The target is a DRBM domain-containing protein from the 50 kb inversion clade: MSESCGTAKTSSTQPQTEKGMKKGTARSNLYEICGANHWKTPIFECCKVEGPSHKRMFTFKVIIEIEASRNTIECYGAPRPKKKEAADDAAEGALFYLKHIGCAVKNQ

The starting binder is a nanobody: QVQLVESGGGSVQAGGSLRLSCAASGKTFSISLYGWFRQAPGKEREGVAALKTISGNTYYADSVKGRFTVSLDNAKNTVYLQMNSLKPEDTALYYCAAVTTRITSSGTEVFFNYWGQGTQVTVSA

Residues are numbered sequentially along each chain, without antibody numbering. The target site combines a strand (T72 to Y76), the following loop, and a helical face running from D89 to I101. The binder's CDR3 pairs with the strand, while CDR1, CDR2 and framework residues meet the helix.

All structures and effects on binding here are computed, not measured. Each mutant is built on and compared with the reference, the best design so far.

## Mutant 1

Binder F111 in CDR3 touches target I73, E74, C75, A94 and Y97, and forms backbone hydrogen bonds with E74 and Y76. What does F111M do?

Prediction: The modelled interface improves, and this mutant becomes the reference. M111 keeps the backbone bonds and contacts with I73, C75 and Y97, although binder R45 loses its salt bridge to target D89. A slimmer hydrophobic chain may fit between strand and helix more comfortably than a ring.

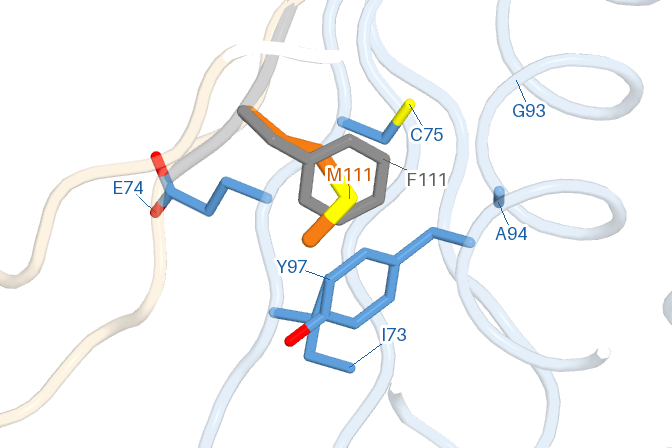
F111M beside target I73, C75, A94 and Y97, with the old side chain gray, the new one orange and target residues blue. Here and below, any dashes link polar atoms that lie close in one sampled model; the discussion ignores those that don't recur across predictions.

## Mutant 2

Binder L33 in CDR1 meets target F96, H100 and I101. In CDR3, T108 touches target T72 and E74, while V110 and F112 touch Y76. How do L33N, T108V, V110I and F112M fare together?

Prediction: They come out far behind. The CDR3 replacements keep their partners, but N33 retains only I101, and binder Y59 leaves target K99. A polar residue probably suits the hydrophobic helix face poorly, though no edit is isolated.

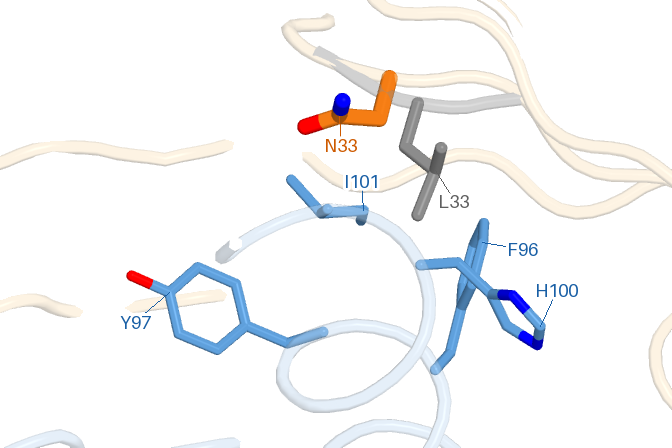
L33N with target F96, Y97, H100 and I101.

## Mutant 3

Binder F112 rests against target Y76. What happens with F112P alone?

Prediction: The effect is strongly negative, and no reliable binding arrangement emerges. Proline restricts the backbone and may distort the stretch that pairs with the target strand.

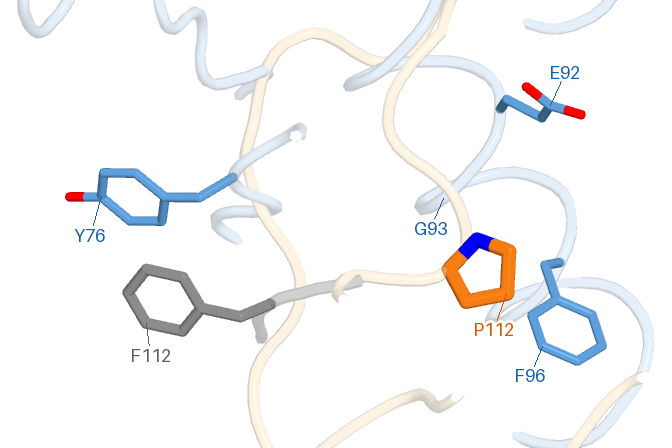
F112P laid onto the earlier pose, near target Y76, E92, G93 and F96.

## Mutant 4

Binder M111 nestles against target I73, C75 and Y97. Does M111L change the outlook?

Prediction: The edit is beneficial and gives the new reference. L111 has the same partners and backbone bonds, while binder T101 eases away from target Y97. The contacts do not explain the gain; leucine may simply fill the space with less flexibility to lose.

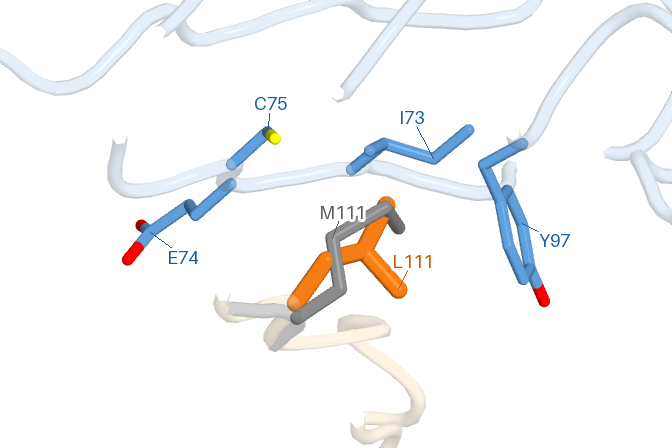
M111L among target I73, E74, C75 and Y97.

## Mutant 5

Binder E109 pairs its backbone with target T72 and E74, and both touches and hydrogen-bonds to Y97. What follows from E109L?

Prediction: The effect is neutral, so the reference stays. L109 keeps the backbone pairing and Y97 contact, trading the Y97 hydrogen bond for contact with I73. The two may roughly cancel.

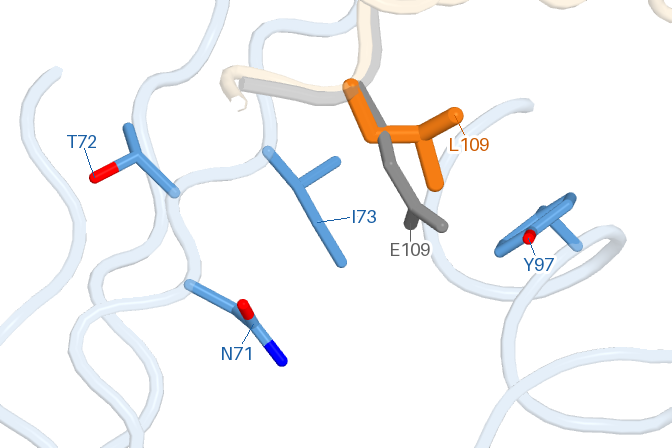
E109L beside target T72, I73 and Y97.

## Mutant 6

Binder F112 still lies against target Y76. How does F112E compare?

Prediction: The modelled interface holds level, and the edit is not kept. E112 only grazes Y76, suggesting that the aromatic contact contributes little.

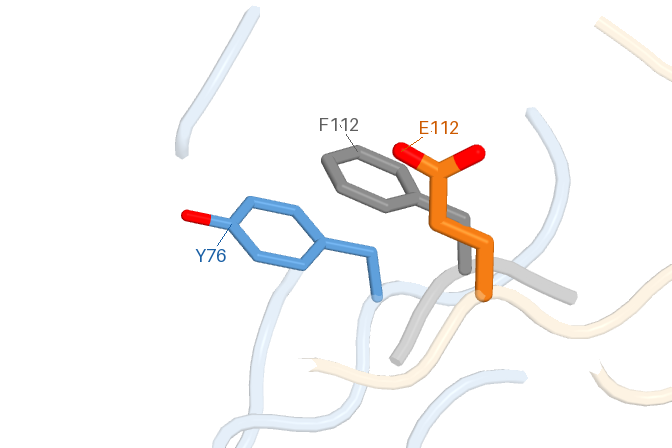
F112E next to target Y76.

## Mutant 7

Binder Y59 in CDR2 lies against target K99 and H100 and hydrogen-bonds to K99. What does Y59W bring?

Prediction: Little changes, and the reference stands. W59 covers the same residues without the hydrogen bond, so aromatic contact may be enough here.

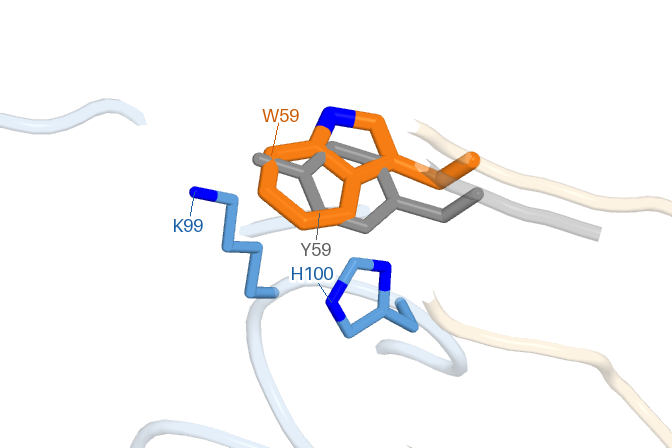
Y59W with target K99 and H100.

## Mutant 8

Binder N113 forms a backbone hydrogen bond with target Y76 and sits against G93. What is the effect of N113D?

Prediction: It is expected to weaken binding greatly. D113 has no stable contact with the target. Its negative charge may be costly to bury near the acidic target residues D89 and E92.

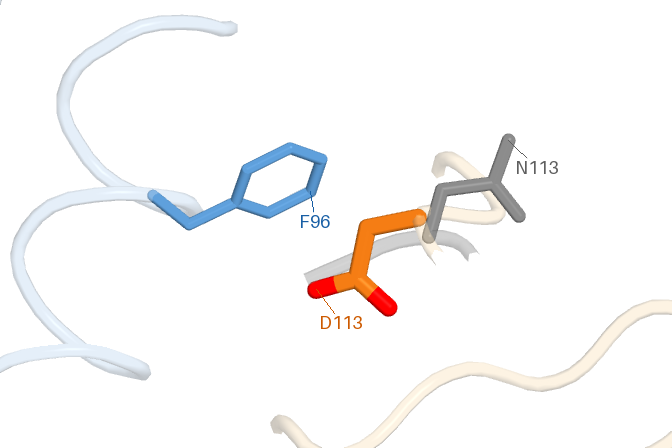
N113D near target F96, with the old binder laid onto the new pose.

## Mutant 9

Binder L33 and N113 reach the target helix, T108 touches the strand, and L111 sits between the two. How do L33Y, T108K, L111I and N113S perform?

Prediction: The modelled interface deteriorates sharply. K108 gains a salt bridge to target E74 and I111 keeps leucine's contacts. However, Y33 exchanges F96 and H100 for Y97, and S113 loses the backbone bond to Y76. These losses may outweigh the salt bridge, but the blame cannot be apportioned.

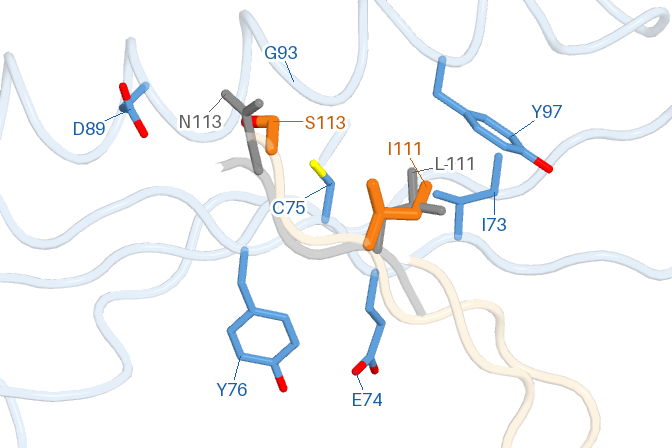
L111I and N113S with target I73 to Y76, D89, G93 and Y97.

## Mutant 10

Binder S32 brushes target Y97 and I101, and binder T101 brushes Y97. Binder Y59 meets target K99 and H100, and L111 meets I73, C75 and Y97. What comes of S32L, Y59S, T101I and L111W?

Prediction: The combination is highly deleterious, with no dependable placement of the binder. Tryptophan may overfill the space at 111, and serine removes the ring at 59, but neither is tested alone.

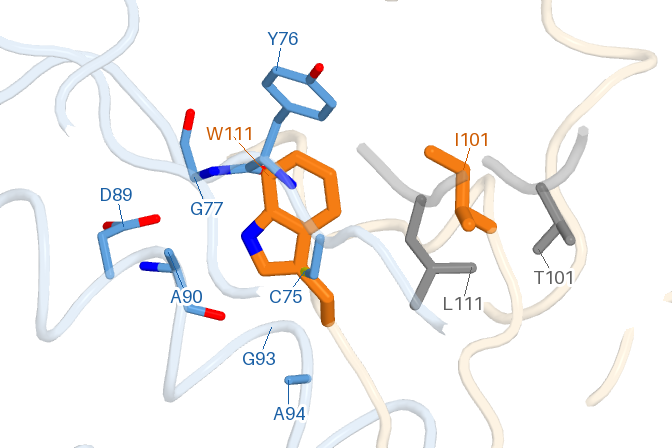
L111W and T101I laid onto the earlier pose, near target C75, Y76, G93 and A94.

## Mutant 11

Binder Y34 in CDR1 makes only glancing contact with target F96. Does Y34W matter?

Prediction: The effect is negligible, and the edit is dropped. W34 is just as peripheral, so its larger ring probably adds no useful surface.

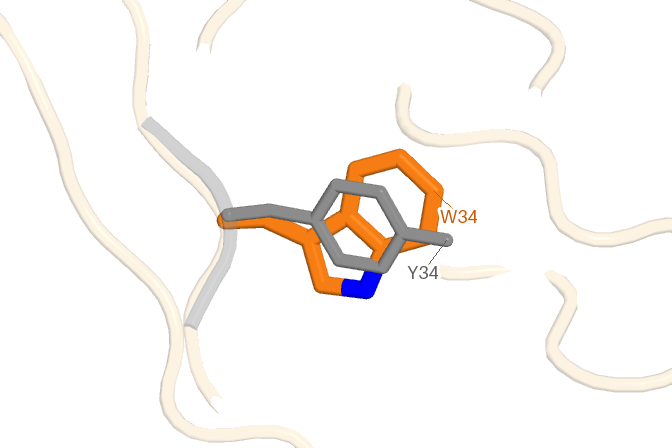
Y34W, with no target residue close enough to be drawn.

## Mutant 12

Binder S32 skims target Y97 and I101, E109 bonds to the strand and Y97, F112 touches Y76, and N113 meets Y76 and G93. What about S32A, E109L, F112E and N113I together?

Prediction: This mutant comes out ahead, and all four edits enter the reference. I113 keeps the Y76 backbone bond and G93 contact and adds G77. L109 reaches I73, E112 touches Y76, and A32 skims I101. Since E109L and F112E were each neutral, hydrophobic contact at 113 is a plausible contributor, though S32A or the combination could be responsible.

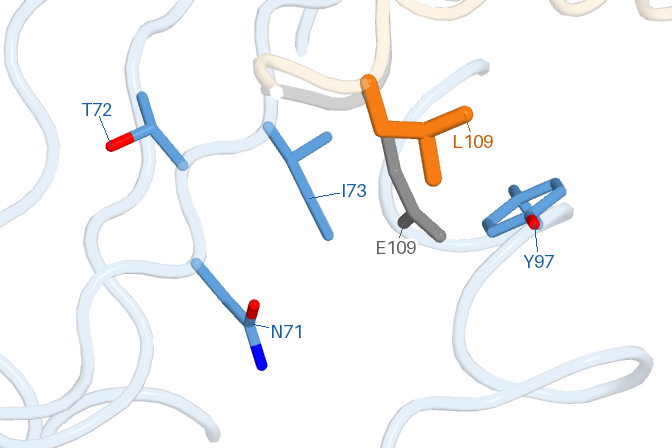
E109L, one of this mutant's edits, beside target T72, I73 and Y97.

## Mutant 13

Binder L33 touches target F96 and H100, Y34 grazes F96, T108 meets T72 and E74, and I113 lies against G77 and G93. Where do L33F, Y34I, T108P and I113Y lead?

Prediction: The effect is strongly negative. The binder moves, Y113 lacks the backbone bond to target Y76, and binder Y59 loses target K99. Larger rings at 33 and 113 may displace it, though the edits cannot be separated.

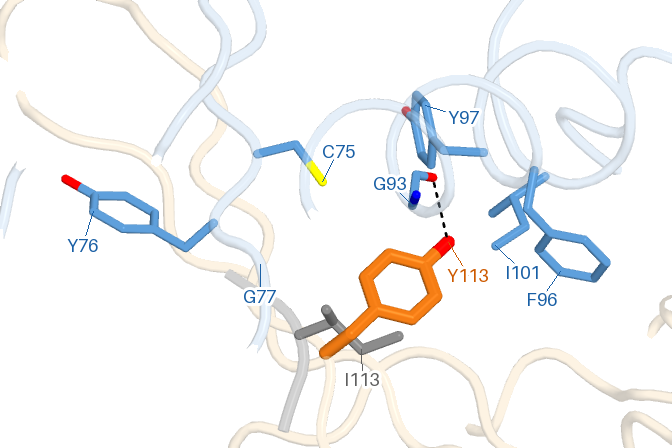
I113Y with target C75, Y76, G77, G93 and F96.

## Mutant 14

Binder L33 sits against target F96 and H100. What does L33K do by itself?

Prediction: It should greatly weaken binding. The binder docks differently, leaving K33 in faint contact with target V105 and Q108. The aromatic patch probably disfavors a buried charge.

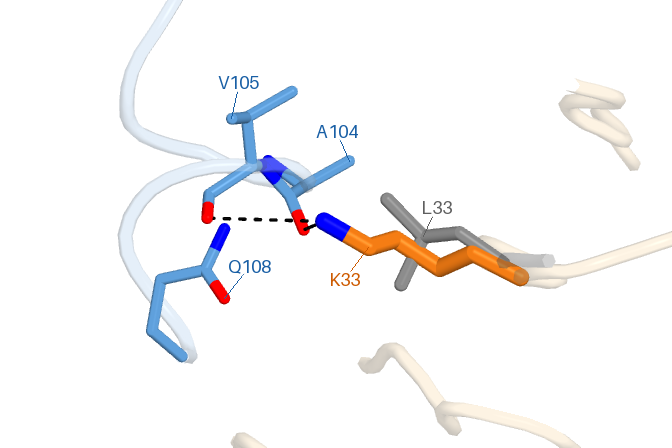
L33K near target A104, V105 and Q108, with the old binder laid onto the new pose.

## Mutant 15

Binder L109 touches target I73 and Y97 and pairs its backbone with T72 and E74. How does L109R fare?

Prediction: It falls far behind. The binder slides, and R109 turns to target N71, losing I73, Y97 and the E74 backbone bond. Glutamate was tolerated here, so arginine's length or positive charge is a likelier problem than polarity itself.

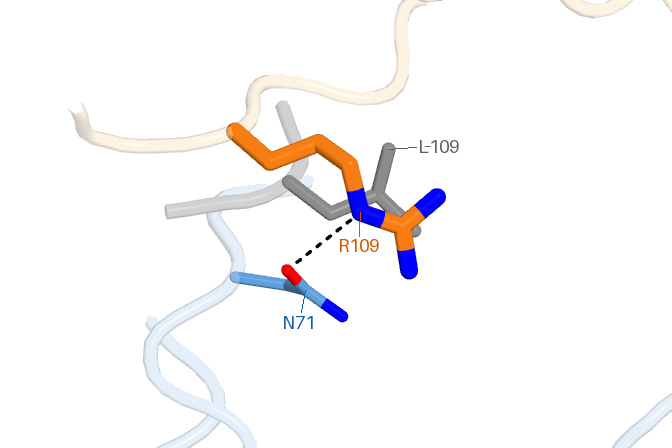
L109R beside target N71, with the old binder laid onto the new pose.

## Mutant 16

Binder Y34 grazes target F96, Y59 holds K99 and H100, and T108 and L109 line the strand. What results from Y34W, Y59R, T108P and L109Y?

Prediction: The modelled interface deteriorates severely, and the binder takes another orientation. W34 and R59 have no lasting target contact, P108 hardly reaches the strand, and Y109 moves to target N71. Y34W was neutral earlier, which casts suspicion on the other edits without singling one out.

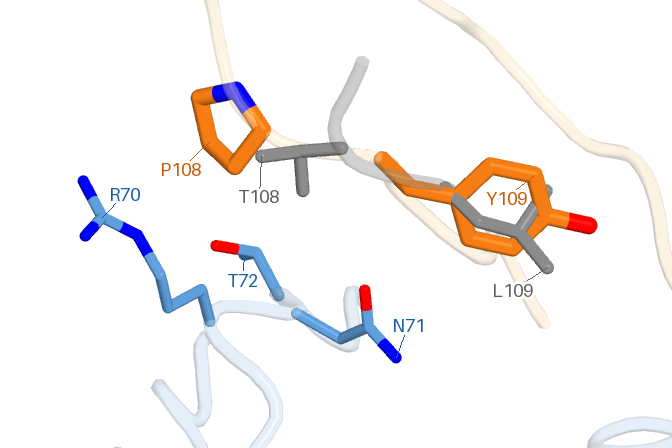
L109Y and T108P near target R70, N71 and T72, with the old binder laid onto the new pose.

## Mutant 17

Binder E112 touches target Y76. What does reversing its charge with E112R do?

Prediction: The effect is neutral, and the reference stays. R112 still touches Y76, although binder R45 loses its salt bridge to target D89. Charge at 112 seems to matter little.

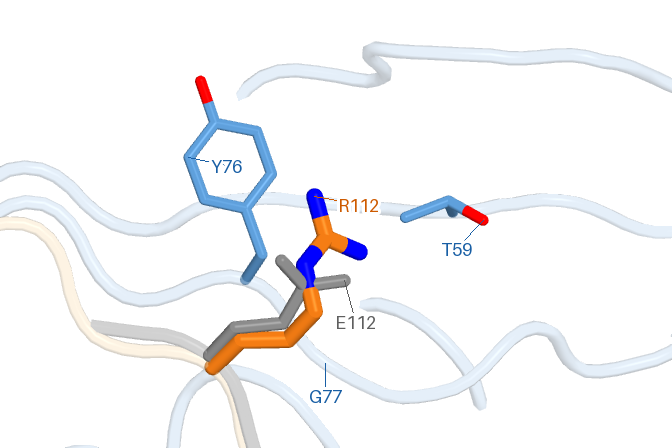
E112R with target T59, Y76 and G77.

## What the predictions favor

The best design is mutant 12, which comes out far ahead of the start in the prediction and has a confidently modelled interface. It carries S32A, E109L, F111L, F112E and N113I: QVQLVESGGGSVQAGGSLRLSCAASGKTFSIALYGWFRQAPGKEREGVAALKTISGNTYYADSVKGRFTVSLDNAKNTVYLQMNSLKPEDTALYYCAAVTTRITSSGTLVLEIYWGQGTQVTVSA

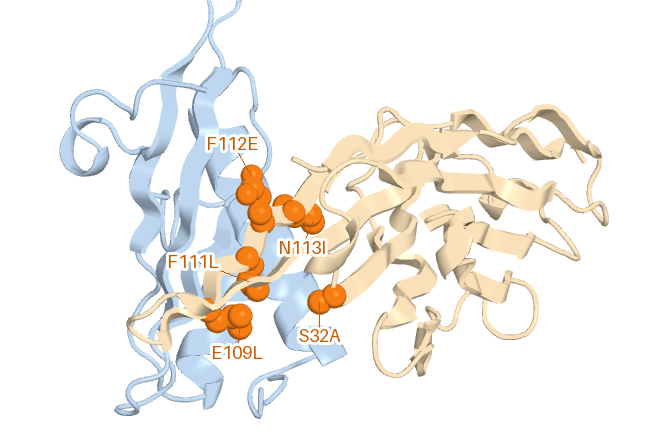
The final complex, with the target pale blue, the binder pale orange and side chains that differ from the start as orange spheres.

The predictions favor a CDR3 whose backbone pairs with target T72, E74 and Y76 through binder positions 109, 111 and 113. At 111, facing target I73, C75 and Y97, leucine does better than methionine, and methionine better than phenylalanine. Position 109 accepts leucine or glutamate. Position 113 works with asparagine and, in the best combination, isoleucine, while 112 accepts aromatic or charged side chains.

On the helix, the favored binder keeps L33, F37, A50 and V99 around target F96 and an aromatic residue at 59 against target K99 and H100. Binder R45 and W115, never edited, meet target D89 and E92.

The predictions argue against lysine at 33, arginine at 109, proline at 112 and aspartate at 113. Bulky rings at 33, 109, 111 and 113 also look risky, though that evidence comes mostly from combined edits.